The target was a DUF1871 domain-containing protein from Eubacteriales.

Target sequence: MDDRYFRIVDRCLLDWDVMQLFPGAPQDEYEAEAYAIAARLPDCRCESDVQQCLYEVFAAAFGELAPERDACKKTAERIWAEIKA

Starting antibody Fv, with VH and VL each numbered sequentially: VH: EVQLQESGPSLVKPSQTLSLTCSVTGDSIGNSSISWIRKFPGNKLEYMGYIPTLGGVMYHPSLKSRISITRDTSKNQYYLQLNSVTTEDTATYYCARYNLPYWGQGTSVTVSS VL: DIVLTQSPATLSVTPGDSVSLSCRASQSIELLIHWYQQKSHESPRLLIKYGKFEISGIPSRFSGSGSGTDFTLSINSVETEDFGMYFCQQILAGLKTFGGGTKLEIK

A model of the two together, with the target as the first chain:
């Protein structure tokens, strides 16, 4: 797993805060999701792949409370842009 | 720094409800996701369930019919209830952060007549 | 449910030996595994996070490897303080289940 990928994803998830955990929760509450996404990033070939990855990882972690796929789009675009820079 | 402390009775009779409290400090507004885990006398660990910050609990399927995990965010407290206990529920019970290595000290519970 | 199978159940060694503990998952969990040590009357202690990442304060003789379904915790030159239980935990699914444990004991 690429350490740079983890740092990018972790920052993007913290900024997104899709589950509305902050400021109350510790800043590492998305750490497992960030590692799971970062592990899949080498297999992603476009923004849509990253979007699907976000969707699947959060669905596994949060079930029916997880964001819909469309809600993942902006964060997926940001992650893709940052890994290509 | 987050600290967790379990509390509750050390002895419960069969068929009764086990009720435990996890008190969380070091996070003043209590929005942590908390897991309940128990260790049986044979050194087996069972992940009982967790409560995410936004609600909706997830329970181990074998416990789903008799477990309840709830919280009171104003007190930074999380609660475990396990109904209809038997001697097989004798264990050390832990609360832990969902995503981090912080575990409480554990509380030993014996189910015996 | 993701089932983790740890082997061996018990491992008897002499201090100074190097050992490997196995954890196998019923489906791929990528690198999403934690390893814990638990001594009698103590809470579990995290040794390795996310398959291979070191934890501050944990001796360097502990290392993790593997991915997918097969994972290994290695202890290079076991010390007397290392005897106890070792657990793997999967962290892919929200119900973060544990393996059955390996007891490391003195021969």
């Amino acid at each position: 797993m690429d350490d740079r990928y983890f740092r990018i994803v972790d920052r993007c998830l913290l900024d997104w805060d899709v589950m509305q955990l902050f400021p109350g929760a510790p800043q590492d509450e998305y750490e497992a999701e960030a590692y799971a996404i970062a592990a899949r990033l080498p297999d992603c070939r476009c923004e849509s792949d990253v979007q699907q990855c976000l969707y699947e990882v959060f669905a596994a972690a949060f079930g029916e409370l997880a964001p819909e796929r469309d809600a993942c789009k902006k964060t997926a675009e940001r992650i893709w842009a940052e890994i290509k820079a | 720094e987050v600290q967790l402390q379990e509390s509750g009775p050390s002895l419960v009779k069969p068929s009764q409800t086990l009720s435990l409290t996890c008190s969380v400090t070091g996070d003043s507004i209590g929005n942590s996701s908390i897991s309940w885990i128990r260790k049986f006398p044979g050194n087996k660990l069972e992940y009982m369930g967790y409560i995410p910050t936004l609600g909706g609990v997830m329970y181990h399927p074998s416990l789903k019919s008799r477990i309840s995990i709830t919280r009171d965010t104003s007190k930074n407290q999380y609660y475990l209830q396990l109904n209809s206990v038997t001697t097989e529920d004798t264990a050390t019970y832990y609360c832990a952060r969902y995503n981090l290595p912080y575990w409480g000290q554990g509380t030993s519970v014996t189910v015996s007549s | 449910d993701i089932v983790l199978t740890q082997s061996p159940a018990t491992l008897s060694v002499t201090p100074g030996d190097s050992v490997s503990l196995s954890c196998r998952a019923s489906q791929s969990i990528e690198l999403l595994i934690h390893w814990y040590q638990q001594k009698s009357h103590e809470s579990p202690r995290l040794l390795i996070k996310y398959g291979k990442f070191e934890i501050s304060g944990i001796p360097s003789r502990f290392s993790g490897s593997g991915s997918g379904t097969d994972f290994t915790l290695s202890i290079n030159s076991v010390e007397t303080e290392d005897f106890g239980m070792y657990f793997c935990q999967q962290i892919l699914a929200g119900l973060k289940t544990f393996g059955g444990g390996t007891k490391l004991e003195i021969k």

All structures and binding outcomes described here came from computation, and none was measured.

## Round 1: VH position 52

Engineered into the starting design, VH P52->L was predicted to tighten binding. This CDR-H2 position touched target F62 both as proline and as leucine, but the longer side chain may have fitted the aromatic ring better. VH Y98 also came into contact with F62, while VH L54 lost target M19 and VL L32 lost target Y35. The replacement was kept.

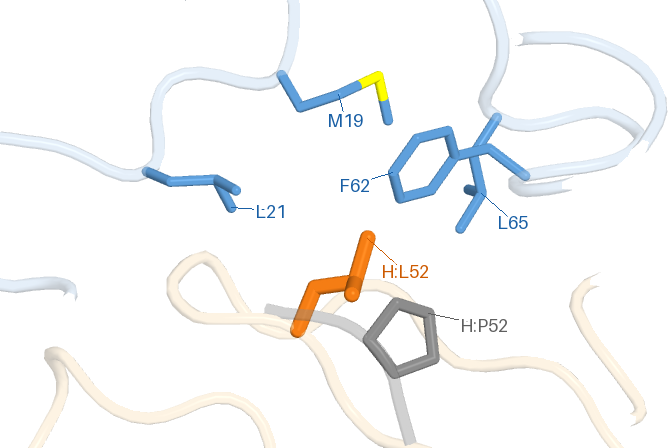
VH P52->L near target M19, L21, F62 and L65, with the old side chain gray, the new one orange and target residues blue. These views use one predicted model apiece and draw its polar contacts as dashes; the description keeps to bonds found in a majority of the models.

## Round 2: VL positions 30, 92 and 94

With VL E30->L + L92->Y + G94->T, the modelled complex stayed about as strong as the best design so far. In CDR-L1, position 30 traded a salt bridge with target R40 for nonpolar contact with target A36. In CDR-L3, Y92 rested against target A60, which leucine had only grazed, and T94 added hydrogen bonds to the target backbone from A60 to G63. Gains and losses may have cancelled, and none of these replacements was kept here.

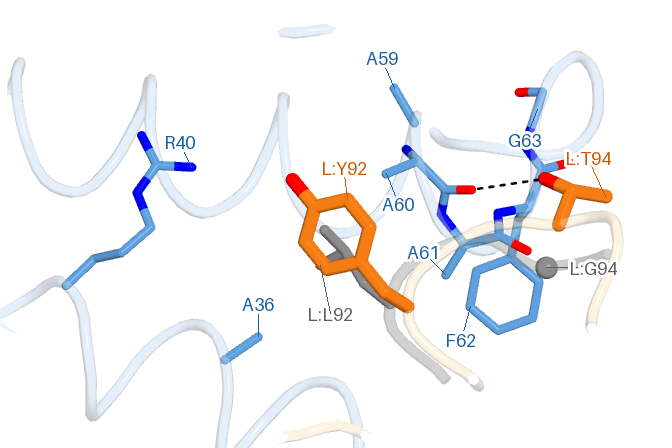
VL L92->Y + G94->T near target A36, R40 and A59 to G63.

## Round 3: VH position 98

With VH Y98->R applied, predicted binding was greatly enhanced. The CDR-H3 tyrosine had lain against target F62. Arginine preserved that contact and also reached target E29, forming a salt bridge with its side chain and a hydrogen bond to its backbone. A long, positively charged residue seemed well suited to a spot bordered by both a ring and an acid. R98 was carried forward.

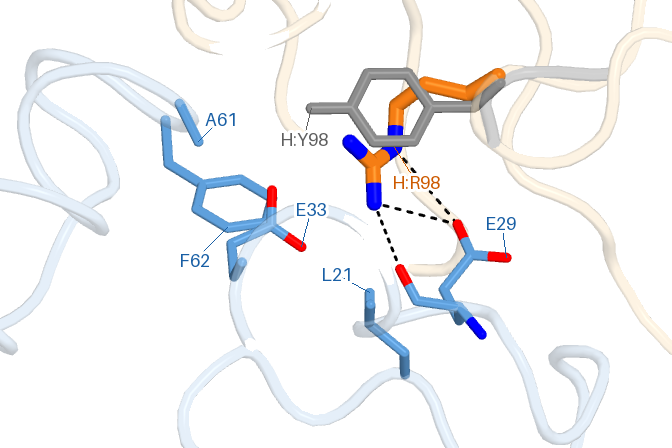
VH Y98->R near target L21, E29, E33 and F62.

## Round 4: VL position 94

The VL G94->T replacement, made alone, sharply reduced predicted affinity. Threonine retained glycine's backbone hydrogen bond with target A60, added further bonding to that backbone and touched target A61. Elsewhere, VH N99 lost its packing against target E29, although other contacts appeared. The contacts did not readily explain so large a loss; a branched side chain may have strained a loop that relied on glycine's flexibility. Glycine stayed.

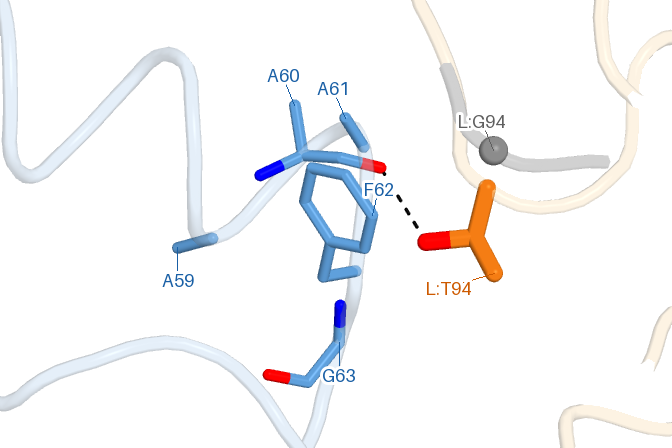
VL G94->T beside target A59 to G63.

## Round 5: VL position 53

Introduced into the best design so far, VL F53->L was predicted to preserve binding. Both side chains lay against target Y35, suggesting that this CDR-L2 position could make do with a nonpolar contact and did not need a ring. With no clear gain, F53 was retained.

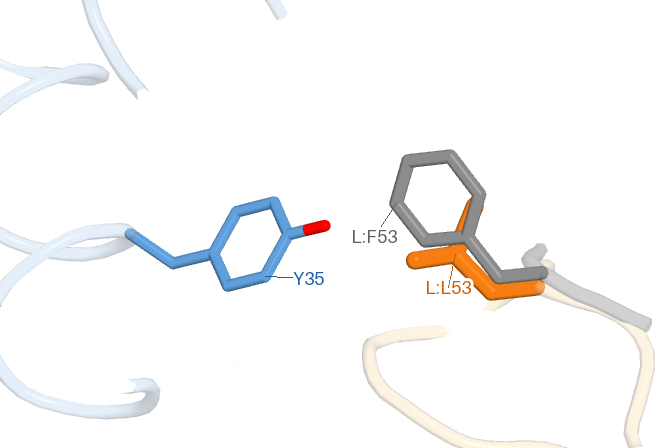
VL F53->L next to target Y35.

## Round 6: VH position 32

After VH S32->A, the computed strength of the complex was essentially unchanged. Neither residue made a lasting contact with the target from this CDR-H1 position, so removing the hydroxyl probably mattered little. Serine stayed.

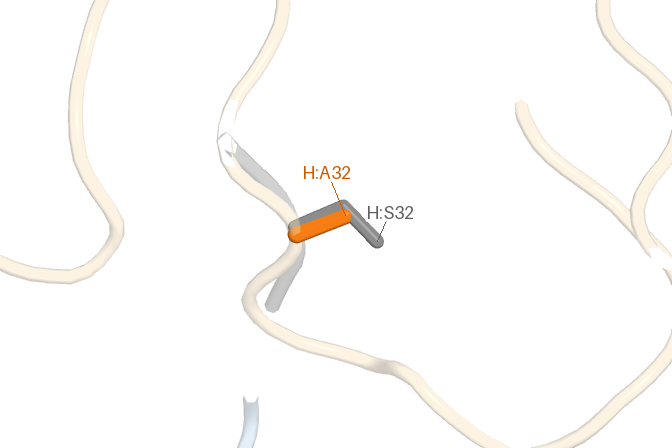
VH S32->A, with no target residue close enough to be drawn.

## Round 7: VH positions 30 and 98, VL position 53

With VH G30->E + VH R98->I + VL F53->Y applied, predicted binding fell steeply. The complex could not be modelled reliably, leaving the new contacts unknown. Previously, G30 had skimmed target G24, R98 had engaged target E29 and F62, and F53 had touched target Y35. Isoleucine could not supply arginine's salt bridge, a plausible cause, but the other replacements may have contributed. All were discarded.

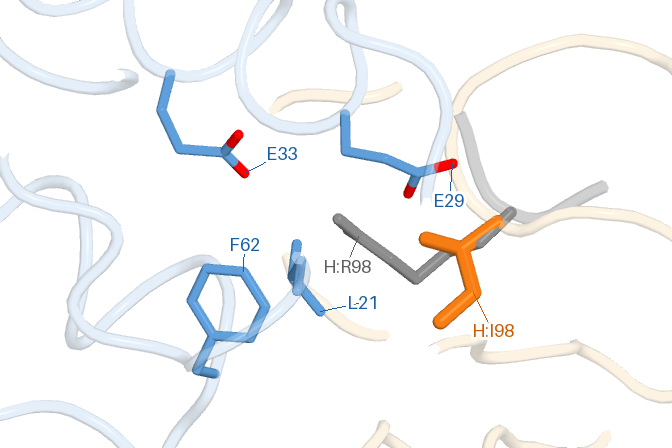
VH R98->I near target L21, E29, E33 and F62.

## Round 8: VH position 98

The VH R98->L replacement greatly reduced computed affinity. Leucine still touched target E29, but the salt bridge, the backbone hydrogen bond and the contact with target F62 were gone. New bonds from VL K49 to target E31 and from VL G94 to target A61 did not compensate. Together with the earlier tyrosine, this suggested that nonpolar bulk was no substitute for arginine's polar interactions. R98 remained.

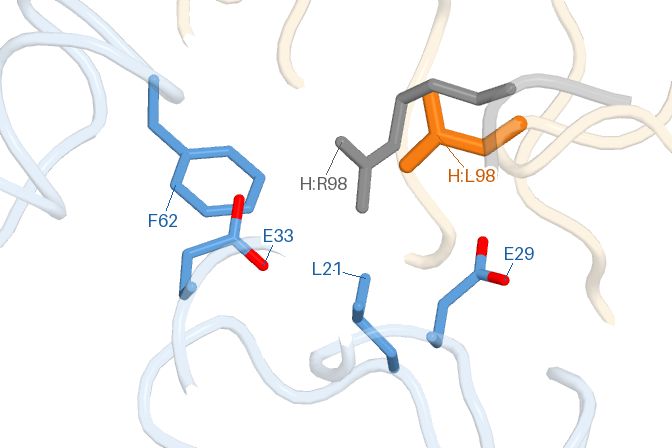
VH R98->L near target L21, E29, E33 and F62.

## Round 9: VH position 99

Built into the best design so far, VH N99->Y loosened predicted binding. The CDR-H3 asparagine had touched target E29 and hydrogen-bonded to the backbone of target D28. Tyrosine spread across target D28, E29, E31 and A32, bonding to the A32 backbone instead. The wider footprint did not help, perhaps because a compact amide suited this acidic stretch better than a large ring. N99 was retained.

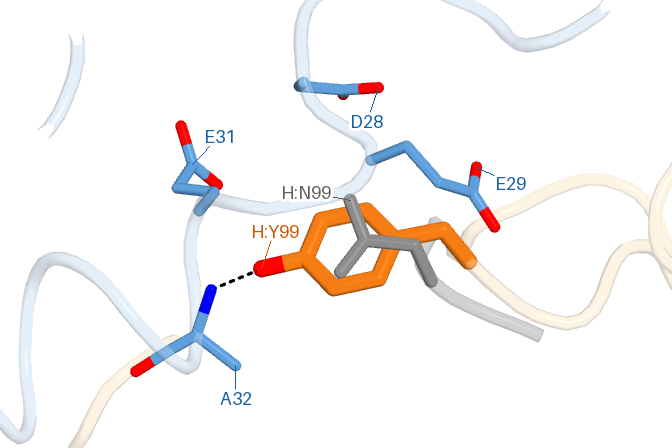
VH N99->Y among target D28, E29, E31 and A32.

## Round 10: VL position 32

Owing to VL L32->F, the modelled complex weakened considerably. The CDR-L1 leucine had nestled against target A32 and A36, neighbours on one face of a helix. Phenylalanine kept A36 but exchanged A32 for target Y35. The rigid ring probably fitted less well over the small alanines, and leucine stayed.

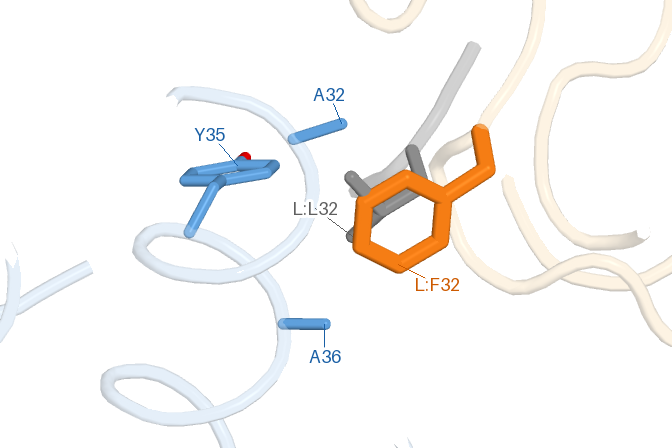
VL L32->F against target A32, Y35 and A36.

## Round 11: VH positions 54 and 58, VL position 92

With VH L54->N + VH M58->L + VL L92->Y applied, binding was predicted to improve. In CDR-H2, position 54 gave up contact with target Q20 to hydrogen-bond to the backbone of target M19 and touch target L21. Position 58 withdrew from target F62 and only brushed A61, while VL Y92 settled against target A60.

Nearby, VH T53 gained a hydrogen bond to the backbone of target L21 and contact with target A25. VL E30 reached target A36, and VH N99 lost its packing against target E29. Better pairing with the target loop may have helped, but no single replacement could be credited. All three were carried forward.

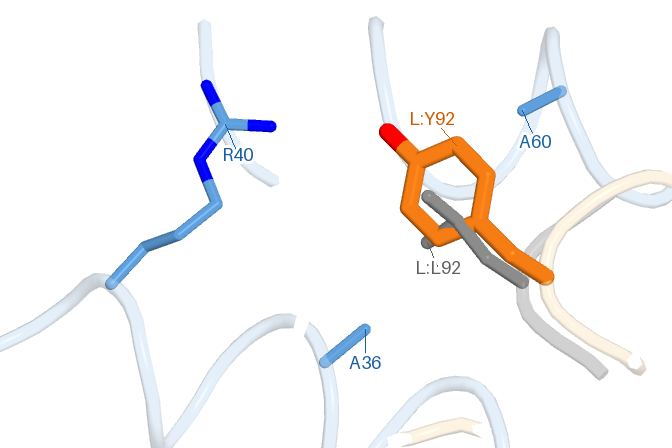
VL L92->Y near target A36, R40 and A60.

## Round 12: VH position 29

The VH I29->F replacement was about neutral for predicted affinity. Isoleucine had made no persistent target contact, whereas phenylalanine reached from CDR-H1 to target P23 and G24. VL Y92 also gained a hydrogen bond to target R40. These additions brought no clear benefit, and I29 stayed.

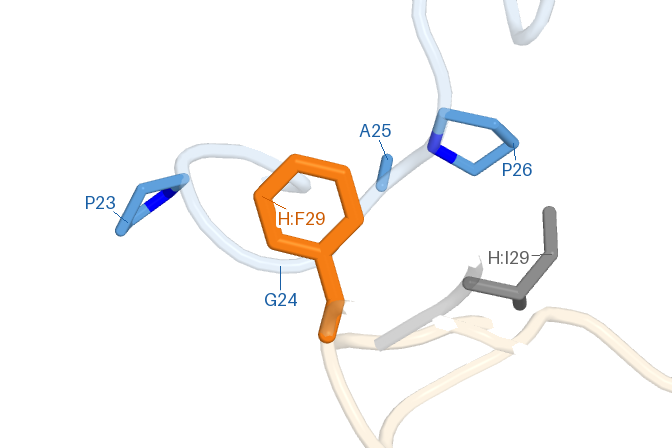
VH I29->F near target P23 to P26, with the old binder laid onto the new pose.

## Round 13: VL position 94

Engineered into the best design so far, which now carried VL Y92, VL G94->T greatly loosened predicted binding. The backbone hydrogen bond with target A60 survived, threonine touched target A61 and F62, and Y92 bonded to target R40. As in round 4, added contacts accompanied a large loss, hinting at a cost in loop shape that the accompanying replacements in round 2 may have offset or relieved. G94 remained.

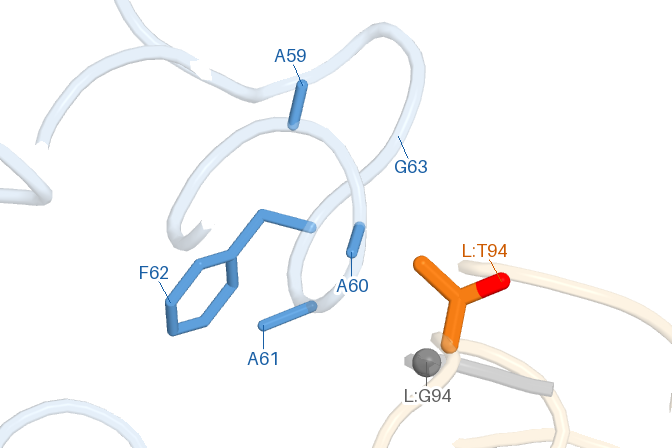
VL G94->T beside target A59 to G63.

## Round 14: VL position 30

Owing to VL E30->L, the complex was predicted to strengthen. By this stage, the glutamate lay against target A36 and R40 without its original salt bridge. Leucine touched the same residues, probably matching the alanine and the hydrocarbon stem of the arginine better than a charged group did. VH R98 lost contact with target F62, suggesting that this contact was dispensable. L30 was kept.

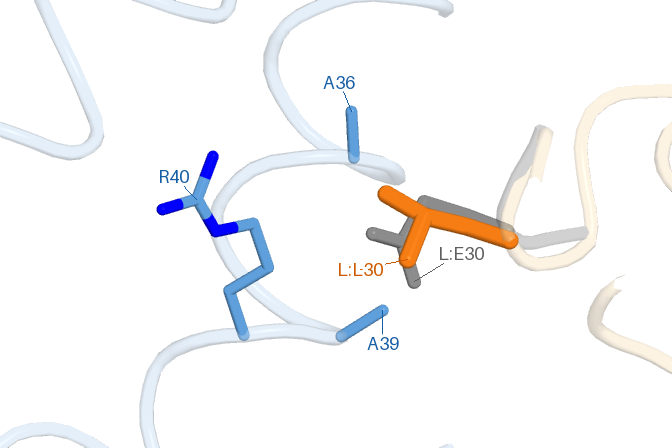
VL E30->L against target A36, A39 and R40.

## Round 15: VH position 50

With VH Y50->R applied, predicted binding was reduced. Arginine reproduced the CDR-H2 tyrosine's hydrogen bond to the backbone of target A61. However, VH S33 lost its hydrogen bond to target E29 and VH L52 lost contact with target L21. Those losses may have outweighed new contacts from VH L58 to target F62 and L65, and a salt bridge from VH K64 to target E64. Tyrosine was retained.

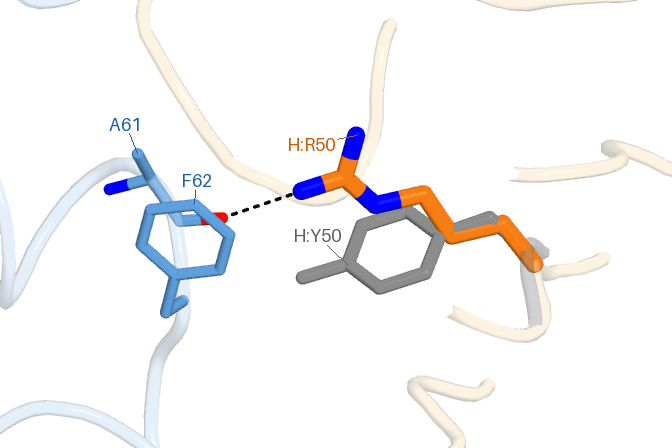
VH Y50->R near target A61 and F62.

## Round 16: VH position 99, VL positions 50 and 94

The combination VH N99->Y + VL Y50->R + VL G94->F reduced predicted affinity. Y99 gave up asparagine's hydrogen bonds with target E29 and bonded to target E31 instead. In CDR-L2, R50 formed a salt bridge with E31 and a hydrogen bond to target Y35, but lost tyrosine's hold on target A32. F94 kept the backbone bond with target A60 and touched G63.

VL L30 and L31 also lost target R40 and Y35, respectively, while VH L58 gained contacts. N99->Y had been unfavorable alone, but its share here could not be separated from the others. None was kept.

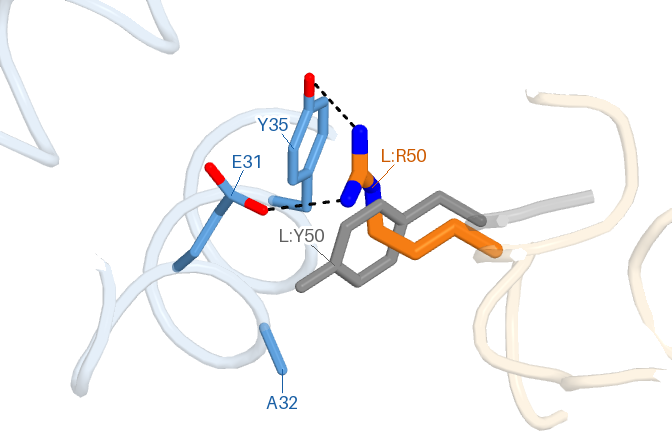
VL Y50->R near target E31, A32 and Y35.

## The final design and what the predictions favored

The best design overall came from round 14 and carried VH P52->L + L54->N + M58->L + Y98->R with VL E30->L + L92->Y. It was predicted to bind far better than the starting design, with a confidently modelled interface.

Final sequence: VH: EVQLQESGPSLVKPSQTLSLTCSVTGDSIGNSSISWIRKFPGNKLEYMGYILTNGGVLYHPSLKSRISITRDTSKNQYYLQLNSVTTEDTATYYCARRNLPYWGQGTSVTVSS VL: DIVLTQSPATLSVTPGDSVSLSCRASQSILLLIHWYQQKSHESPRLLIKYGKFEISGIPSRFSGSGSGTDFTLSINSVETEDFGMYFCQQIYAGLKTFGGGTKLEIK

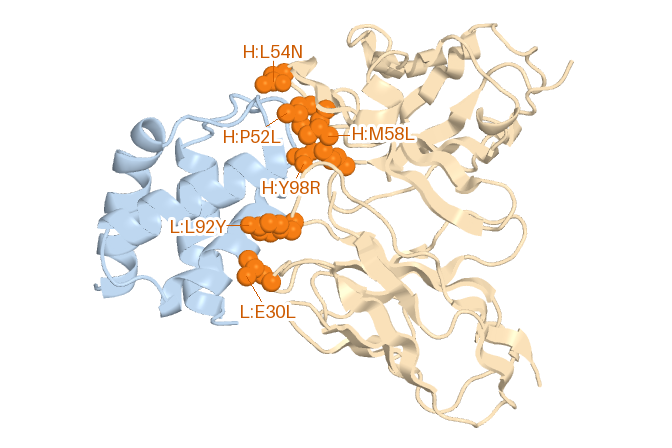
The whole final complex, with the target pale blue, the binder pale orange and side chains that differ from the start as orange spheres.

The predictions most clearly favored charged and polar partners for target E29: arginine at VH 98 for the salt bridge and asparagine at VH 99 for hydrogen bonds, supported by VH S33. Along the target helix bearing A32, Y35, A36 and R40, they favored leucines at VL 30 and 32. VL Y50 held E31, A32 and Y35, while VL 53 accepted phenylalanine or leucine.

Between target L21 and F62, the models preferred leucine at VH 52, with tyrosine at VH 50 bonding to the A61 backbone. VH T53 and N54 paired with the backbone of the target's M19 to L21 loop, although N54, VH L58 and VL Y92 were favored only as a set. Beside target A60, glycine was the preferred residue at VL 94.

The predictions argued against a nonpolar residue at VH 98, a large ring at VH 99 or VL 32, arginine at VH 50 and threonine alone at VL 94. Overall, they favored side chains matched to the local shape and charge of the target over ones that merely touched more of it.